The target was a MarR family transcriptional regulator from Phyllobacteriaceae.

Target sequence: MAANEIPPLSSRVLAVAGKIRQMRMAELAEKGLSEGHDDYLLGIHRNPGITMGDLASLLQISPSSTTKIAIRLEELGLIRREASRIDNRQNHAFLTDSGTAMANEIALGHAGYDAELATRLKGKDMERFVRILDRLEGRSEPVGKKPRKAGKKKDAGAKKKTAKSGKAK

Starting binder sequence: GAYEYARREIRRLINPRLRRFFRDPMRLILSGPASRRGMLRFLKAAVRFFGEESGADPEEVERIERALERLSPEELVELLEIFVEED

Modelled complex:
């Protein structure tokens, strides 16, 4: 880190993410929650009734971690799980009323952090920054652009026109 | 009053292109209860951001923030709705 050295790009991205994580951890501690509980609650909030397997995939955590967090959040009265009517081995996750209130407080905190970060970026660079992040994540479509039509199949099933294909998965 | 003043000033300061970055979080928040403290924190941060974007002087931003501090929770919810409006 001496003068004139530029750290590797990935290290710089991780350093920024680390600072954001530290700020989010402080907010979580005030709420009696641990790291990851914010994304867990928000994942259920955006996807009520998500299966535990899909939640694990969404959050990119192990099934055992998913279950451990679920147990803790149930103990706090923030979520409940229901067995699937189709497959009793699957469980679906829902927020309780208290869980919804907590998820809203978490979302407010995230939005406040985002506004603070935006002052550092200047608003004119926000759109460019989001496009850069999309490229780093492997997305092909710029945020804020008109959506590419998904419809493109031949006349049989499709009728829309294929837009700029080349979307990354 | 304070609400009408804050609402008018926030609408004047918001850049509609940048508003979309807050829309999804605000939709989640508006789907249920939110604390006054949390809403006020977000609105102050947003007013500061958009004030700097629009070139508002710091005293103008402070006046808006003080108006926000006088609002009821219901009035703060109404201000959050500005952030979910269509572009």
């Amino acid at each position: 880190m001496a003068a004139n050295e530029i750290p590797p790009l990935s290290s710089r991205v991780l350093a920024v993410a680390g600072k954001i994580r530290q700020m989010r951890m402080a907010e979580l501690a005030e709420k009696g929650l641990s790291e990851g509980h914010d994304d867990y609650l928000l994942g259920i909030h955006r996807n009520p009734g998500i299966t535990m397997g899909d939640l694990a995939s969404l959050l990119q955590i192990s099934p055992s971690s998913t279950t451990k967090i679920a147990i803790r959040l149930e103990e706090l009265g923030l979520i409940r799980r229901e067995a699937s009517r189709i497959d009793n081995r699957q469980n679906h996750a829902f927020l309780t009323d208290s869980g919804t209130a907590m998820a809203n407080e978490i979302a407010l905190g995230h939005a406040g952090y985002d506004a603070e970060l935006a002052t550092r970026l200047k608003g004119k660079d926000m759109e460019r920054f989001v496009r850069i992040l999309d490229r780093l994540e492997g997305r092909s479509e710029p945020v804020g652009k008109k959506p590419r039509k998904a419809g493109k199949k031949k006349d049989a099933g499709a009728k829309k026109k294929t837009a700029k294909s080349g979307k990354a998965k | 009053g304070a609400y009408e003043y804050a609402r008018r000033e926030i609408r004047r300061l918001i850049n509609p292109r940048l508003r979309r970055f807050f829309r999804d979080p605000m939709r989640l928040i508006l789907s249920g209860p939110a604390s006054r403290r949390g809403m006020l924190r977000f609105l102050k941060a947003a007013v500061r951001f958009f004030g700097e974007e629009s070139g508002a002087d710091p005293e103008e931003v402070e006046r808006i923030e003080r108006a926000l501090e006088r609002l009821s929770p219901e009035e703060l919810v109404e201000l959050l709705e500005i952030f979910v409006e269509e572009d």

Every structure and every effect on binding described here was predicted by computer, and none was measured.

## Mutant 1: Phe22Tyr

The predicted affinity conferred by Phe22Tyr roughly equalled that of the incumbent, at this stage the starting design. In helix 2 of the binder, Phe22 lay against target Asp114 and Ala115, whereas tyrosine touched only Ala115. The site apparently accommodated an added hydroxyl but offered it no hydrogen-bond partner. The change was not kept.

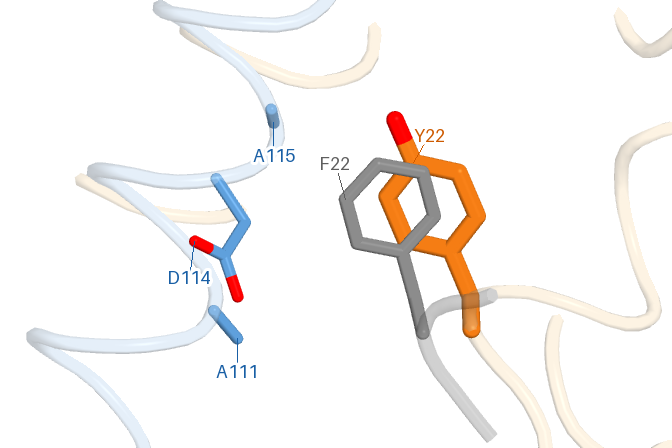
Phe22Tyr near target Ala111, Asp114 and Ala115, with the old side chain in gray, the new one in orange and target residues in blue. Dashes in these pictures mark polar contacts in a single prediction; the description keeps to bonds found in a majority of the models.

## Mutant 2: Glu53Ile

Glu53Ile yielded a binder predicted to be about equivalent to the incumbent. Glu53, in binder helix 3, had formed a hydrogen bond to the backbone of target Gly123. Isoleucine, whose side chain cannot hydrogen-bond, rested against target Lys122 instead, and binder Phe42 picked up target Leu108. The new packing may have offset the lost bond. Glu53 stayed.

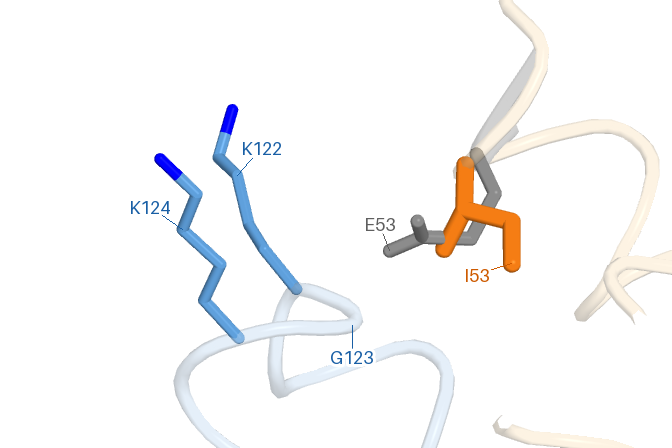
Glu53Ile beside target Lys122, Gly123 and Lys124.

## Mutant 3: Leu28Phe

With Leu28Phe, binding was expected to be comparable to the incumbent's. Leu28, in binder helix 2, touched target His45 and Arg46. The larger ring kept His45, left Arg46 and reached target Leu42, Ala103 and Ala107. There seemed to be room for either hydrophobic side chain, though the wider footprint brought no clear benefit. Leucine was retained.

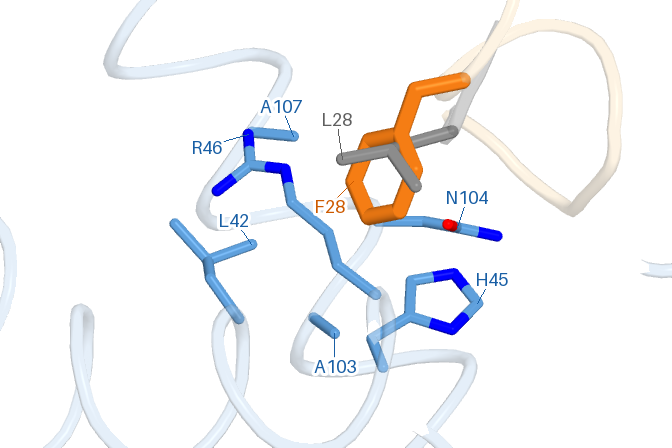
Leu28Phe among target Leu42, His45, Arg46, Ala103, Asn104 and Ala107.

## Mutant 4: Phe42Met

The computed affinity conferred by Phe42Met trailed far behind the incumbent's. Phe42, in binder helix 3, had sat against target Ala111. With methionine the complex could not be modelled reliably, so no new contacts could be assigned. A flexible chain may have been a poor substitute for a rigid, flat ring on this part of the target helix. The mutant was discarded.

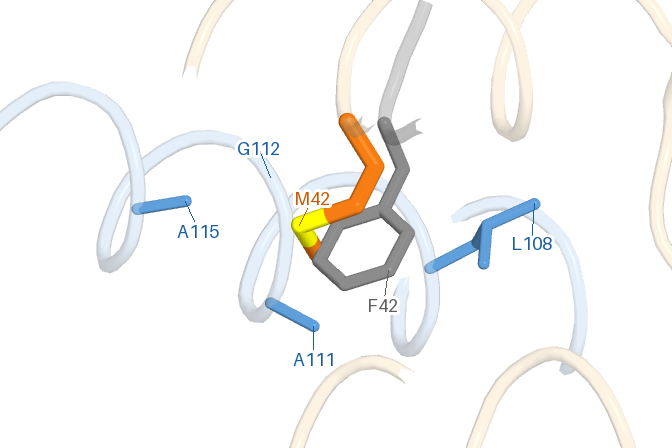
Phe42Met with target Leu108, Ala111, Gly112 and Ala115.

## Mutant 5: Arg17Lys

Applied to the incumbent, Arg17Lys gave about the same predicted binding. Arg17, in binder helix 2, formed a salt bridge with target Glu127. Lysine kept the positive charge and still touched Glu127, but made no bridge, and binder Glu53 lost its hydrogen bond to the target Gly123 backbone. Neither polar interaction appeared essential. The incumbent was unchanged.

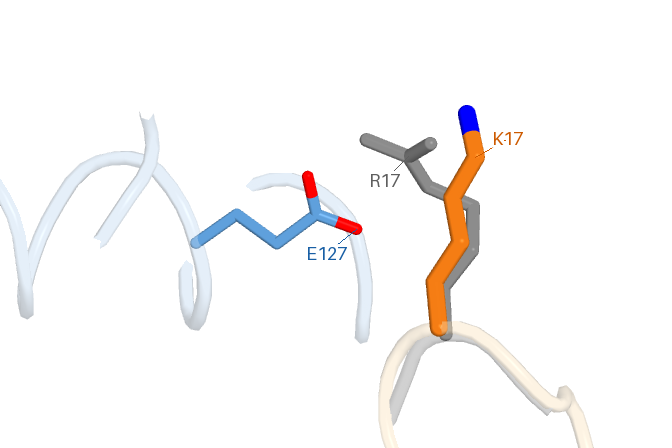
Arg17Lys next to target Glu127.

## Mutant 6: Glu65Lys

With Glu65Lys, binding to the target was predicted to be better than the incumbent's. Position 65 lies in binder helix 4, and neither residue made lasting contact with the target, so the contacts did not explain the gain. Reversing the charge might have favored the approach to an acidic target face or altered interactions within the binder. This mutant became the incumbent.

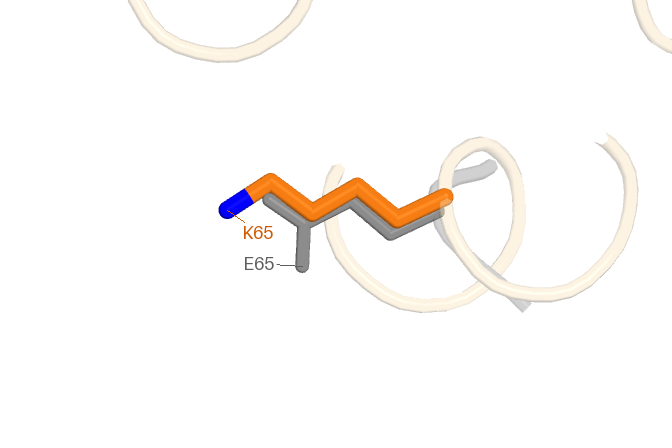
Glu65Lys, with no target residue near enough to be drawn.

## Mutant 7: Phe49Val

The affinity modelled for Phe49Val fell far below that of the incumbent. Phe49, in binder helix 3, had covered target Ala118 and Thr119, while valine touched only Ala115. Binder Arg17 and Phe21 both lost target Glu127, binder Leu18 lost target Gly123, and binder Arg41 came close to the like charge of target Lys31. Valine was probably too short to fill the site, unsettling this end of the interface. Phe49 stayed.

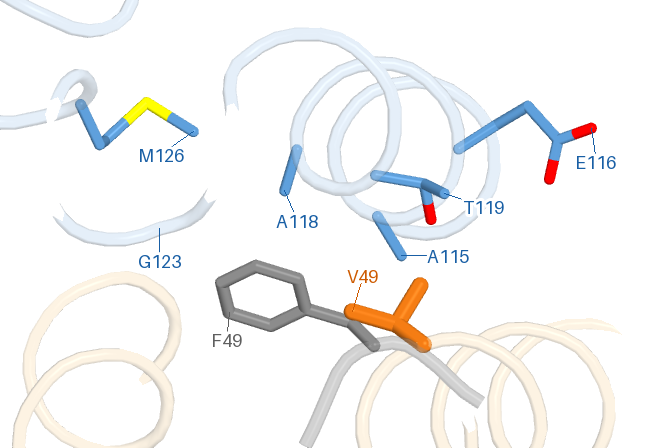
Phe49Val with target Ala115, Glu116, Ala118, Thr119, Gly123 and Met126.

## Mutant 8: Ile29Val

Ile29Val yielded a binder predicted to hold the target more tightly than the incumbent did. In binder helix 2, Ile29 touched target Ala107 and Leu108 and hydrogen-bonded through its backbone to target Asn104. Valine gave up Ala107 but kept the rest, and binder Met26 now met Leu108. Removing one methyl group may have let the helix settle more snugly around that leucine. The change was carried forward alongside Glu65Lys.

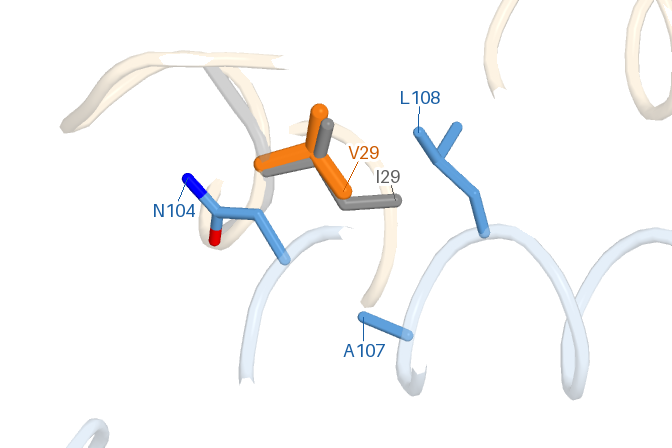
Ile29Val facing target Asn104, Ala107 and Leu108.

## Mutant 9: Phe42Tyr

With Phe42Tyr, binding was expected to be much poorer than the incumbent's. Binder Phe42 by now touched target Leu108 and Ala111, and tyrosine kept only Ala111. Binder Val29 gained target Ala107, but binder Phe22, Met26 and Glu53 lost target Asp114, Leu108 and Lys122, respectively. A hydroxyl may have been hard to bury on this nonpolar patch. Together with the methionine result, this suggested a need for both the shape and the nonpolar character of phenylalanine, which was retained.

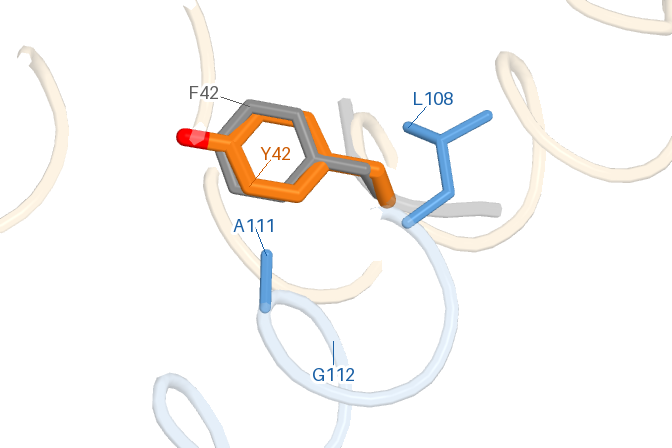
Phe42Tyr against target Leu108, Ala111 and Gly112.

## Mutant 10: Ala45Pro

The predicted affinity conferred by Ala45Pro exceeded that of the incumbent. Ala45, in binder helix 3, had only grazed target Gly112 and Ala115, whereas proline nestled against Gly112 and Glu116. Binder Arg41 and Phe42 also reached Gly112, and Arg41 gained a salt bridge to Glu116.

Proline usually disrupts helices because it lacks a backbone NH. Here its compact ring may have filled the space over the glycine, or a small bend may have brought the preceding turn closer to the target. The change joined Glu65Lys and Ile29Val in the incumbent.

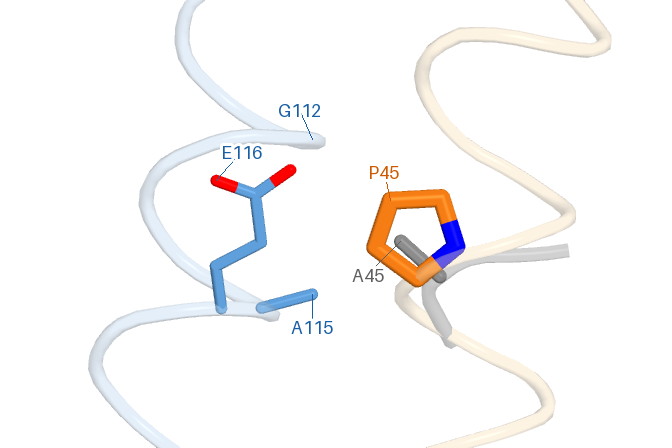
Ala45Pro opposite target Gly112, Ala115 and Glu116.

## Mutant 11: Glu53Arg

Glu53Arg produced a binder modelled as roughly equivalent to the incumbent. Binder Glu53 touched target Lys122 and hydrogen-bonded to the Gly123 backbone, while arginine bonded to the backbones of target Leu121 and Gly123. Binder Leu18 lost Gly123, and binder Arg20 lost a salt bridge to target Glu127. With acidic, basic and nonpolar residues all faring alike, position 53 appeared permissive. The change was not adopted.

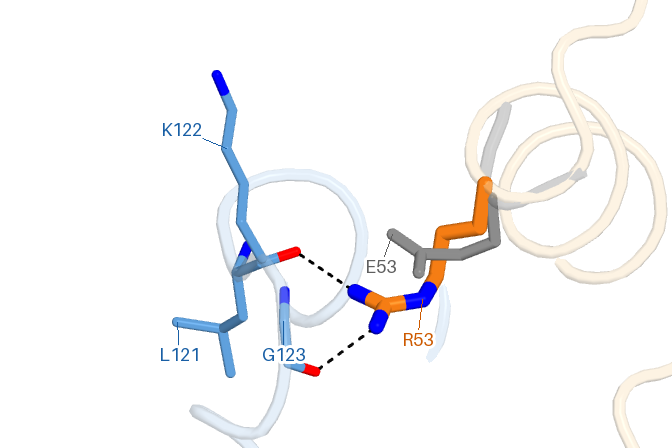
Glu53Arg near target Leu121, Lys122 and Gly123, with the old binder superimposed on the new pose.

## Mutant 12: Phe49Leu

With Phe49Leu, binding was likely to be comparable to the incumbent's. Binder Phe49 spanned target Ala118, Thr119 and Gly123, and leucine covered Ala115, Ala118 and Thr119. Binder Phe22 gained target Ala111, while binder Leu18 and Glu53 lost target Gly123 and Lys122, respectively. Unlike valine, leucine still reached Ala118 and Thr119, suggesting that hydrophobic reach mattered more than aromaticity. Phenylalanine remained in place.

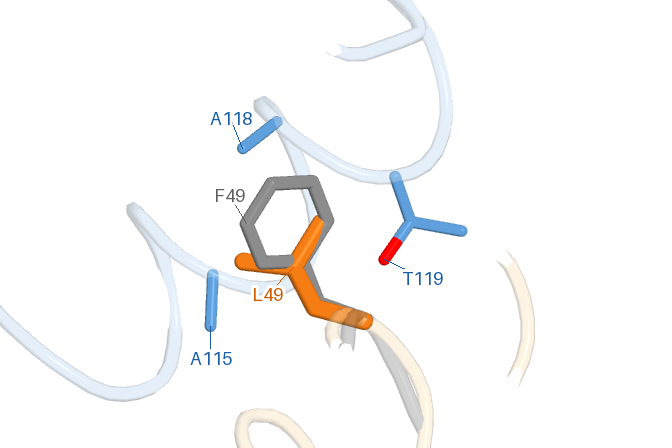
Phe49Leu over target Ala115, Ala118 and Thr119.

## Mutant 13: Arg17Thr

The affinity computed for Arg17Thr about matched that of the incumbent. Short, uncharged threonine only brushed target Glu127, where binder Arg17 had made a salt bridge, and binder Phe42 lost target Leu108. As with lysine, the bridge seemed dispensable, perhaps because water competes well for exposed charges. Arg17 was left as it was.

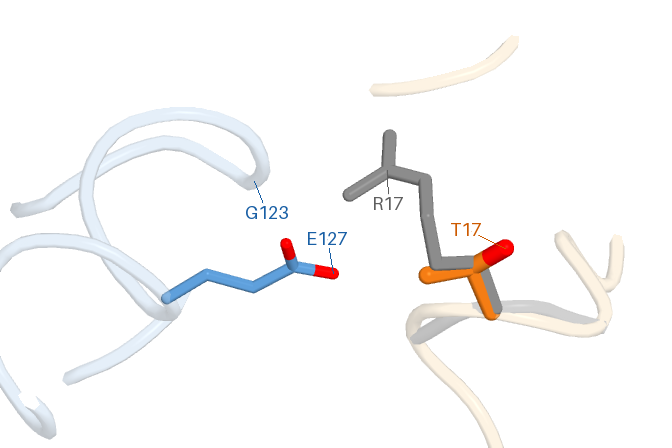
Arg17Thr near target Gly123 and Glu127.

## Mutant 14: Leu80Tyr

Leu80Tyr yielded a binder predicted to hold the target more loosely than the incumbent did. Leu80, in binder helix 5, made only glancing contact with target Leu108. Tyrosine pressed against it, but binder Met26 and Phe42 both lost Leu108, and binder Val29 lost its backbone hydrogen bond to target Asn104. The bulky ring probably crowded out better-placed neighbors. The change was dropped.

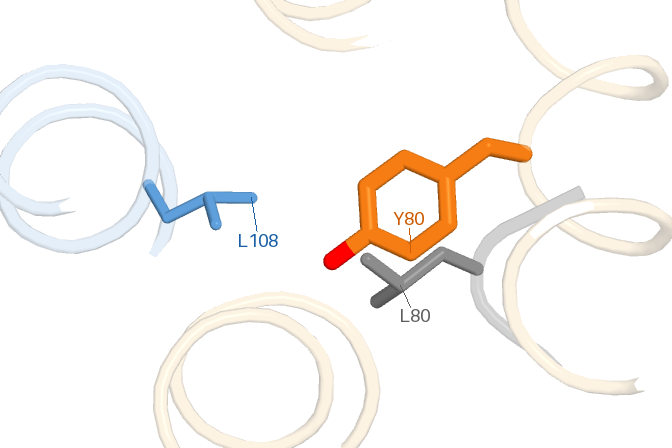
Leu80Tyr beside target Leu108.

## Mutant 15: Phe21Tyr

With Phe21Tyr, binding was expected to be similar to the incumbent's. At this position in binder helix 2, both rings lay against target Met126, Glu127 and Val130, although binder Arg20 lost its salt bridge to Glu127 in the mutant. The shared ring presumably supplied the useful contact, with the hydroxyl adding little. The incumbent stood.

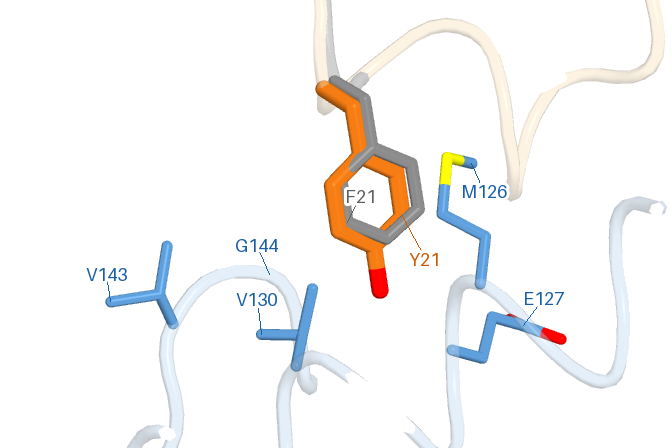
Phe21Tyr with target Met126, Glu127, Val130, Val143 and Gly144.

## Final design

The best design carried Ile29Val + Ala45Pro + Glu65Lys. It was predicted to bind far better than the starting design, and its interface was modelled with confidence.

Final binder sequence: GAYEYARREIRRLINPRLRRFFRDPMRLVLSGPASRRGMLRFLKPAVRFFGEESGADPEEVERIKRALERLSPEELVELLEIFVEED

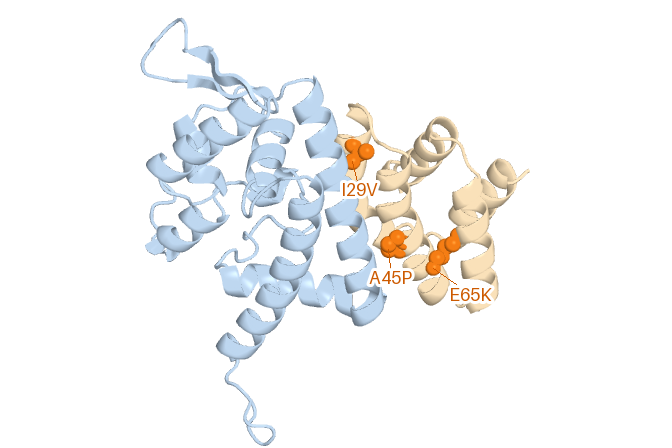
The final complex, with the target in pale blue, the binder in pale orange and side chains that differ from the start as orange spheres.

## What the target wants

The predictions favored close nonpolar packing by binder helices 2 and 3 along the target helix running from Asn104 to Thr119. Binder position 42, over target Leu108, Ala111 and Gly112, called for phenylalanine. Position 49 needed a hydrophobic side chain long enough to cover target Ala118 and Thr119, either phenylalanine or leucine. Compact residues were preferred between and beside these anchors: valine at 29, against target Asn104 and Leu108, and proline at 45, against target Gly112 and Glu116. Lysine was favored over glutamate at 65 without touching the target.

Binder positions 21 and 22 accepted either phenylalanine or tyrosine, 28 took leucine or phenylalanine, and 17 and 53 tolerated quite different chemistry. The final model also included hydrogen bonds from binder Val29 and Pro33 to target Asn104 and from binder Ser35 to target Glu105, with salt bridges from binder Arg37 to target Glu30 and from binder Arg41 to target Glu27 and Glu116. Their individual worth was not tested.

The predictions argued against methionine or tyrosine at binder position 42, a side chain as short as valine at 49, and a bulky tyrosine at 80 competing for target Leu108.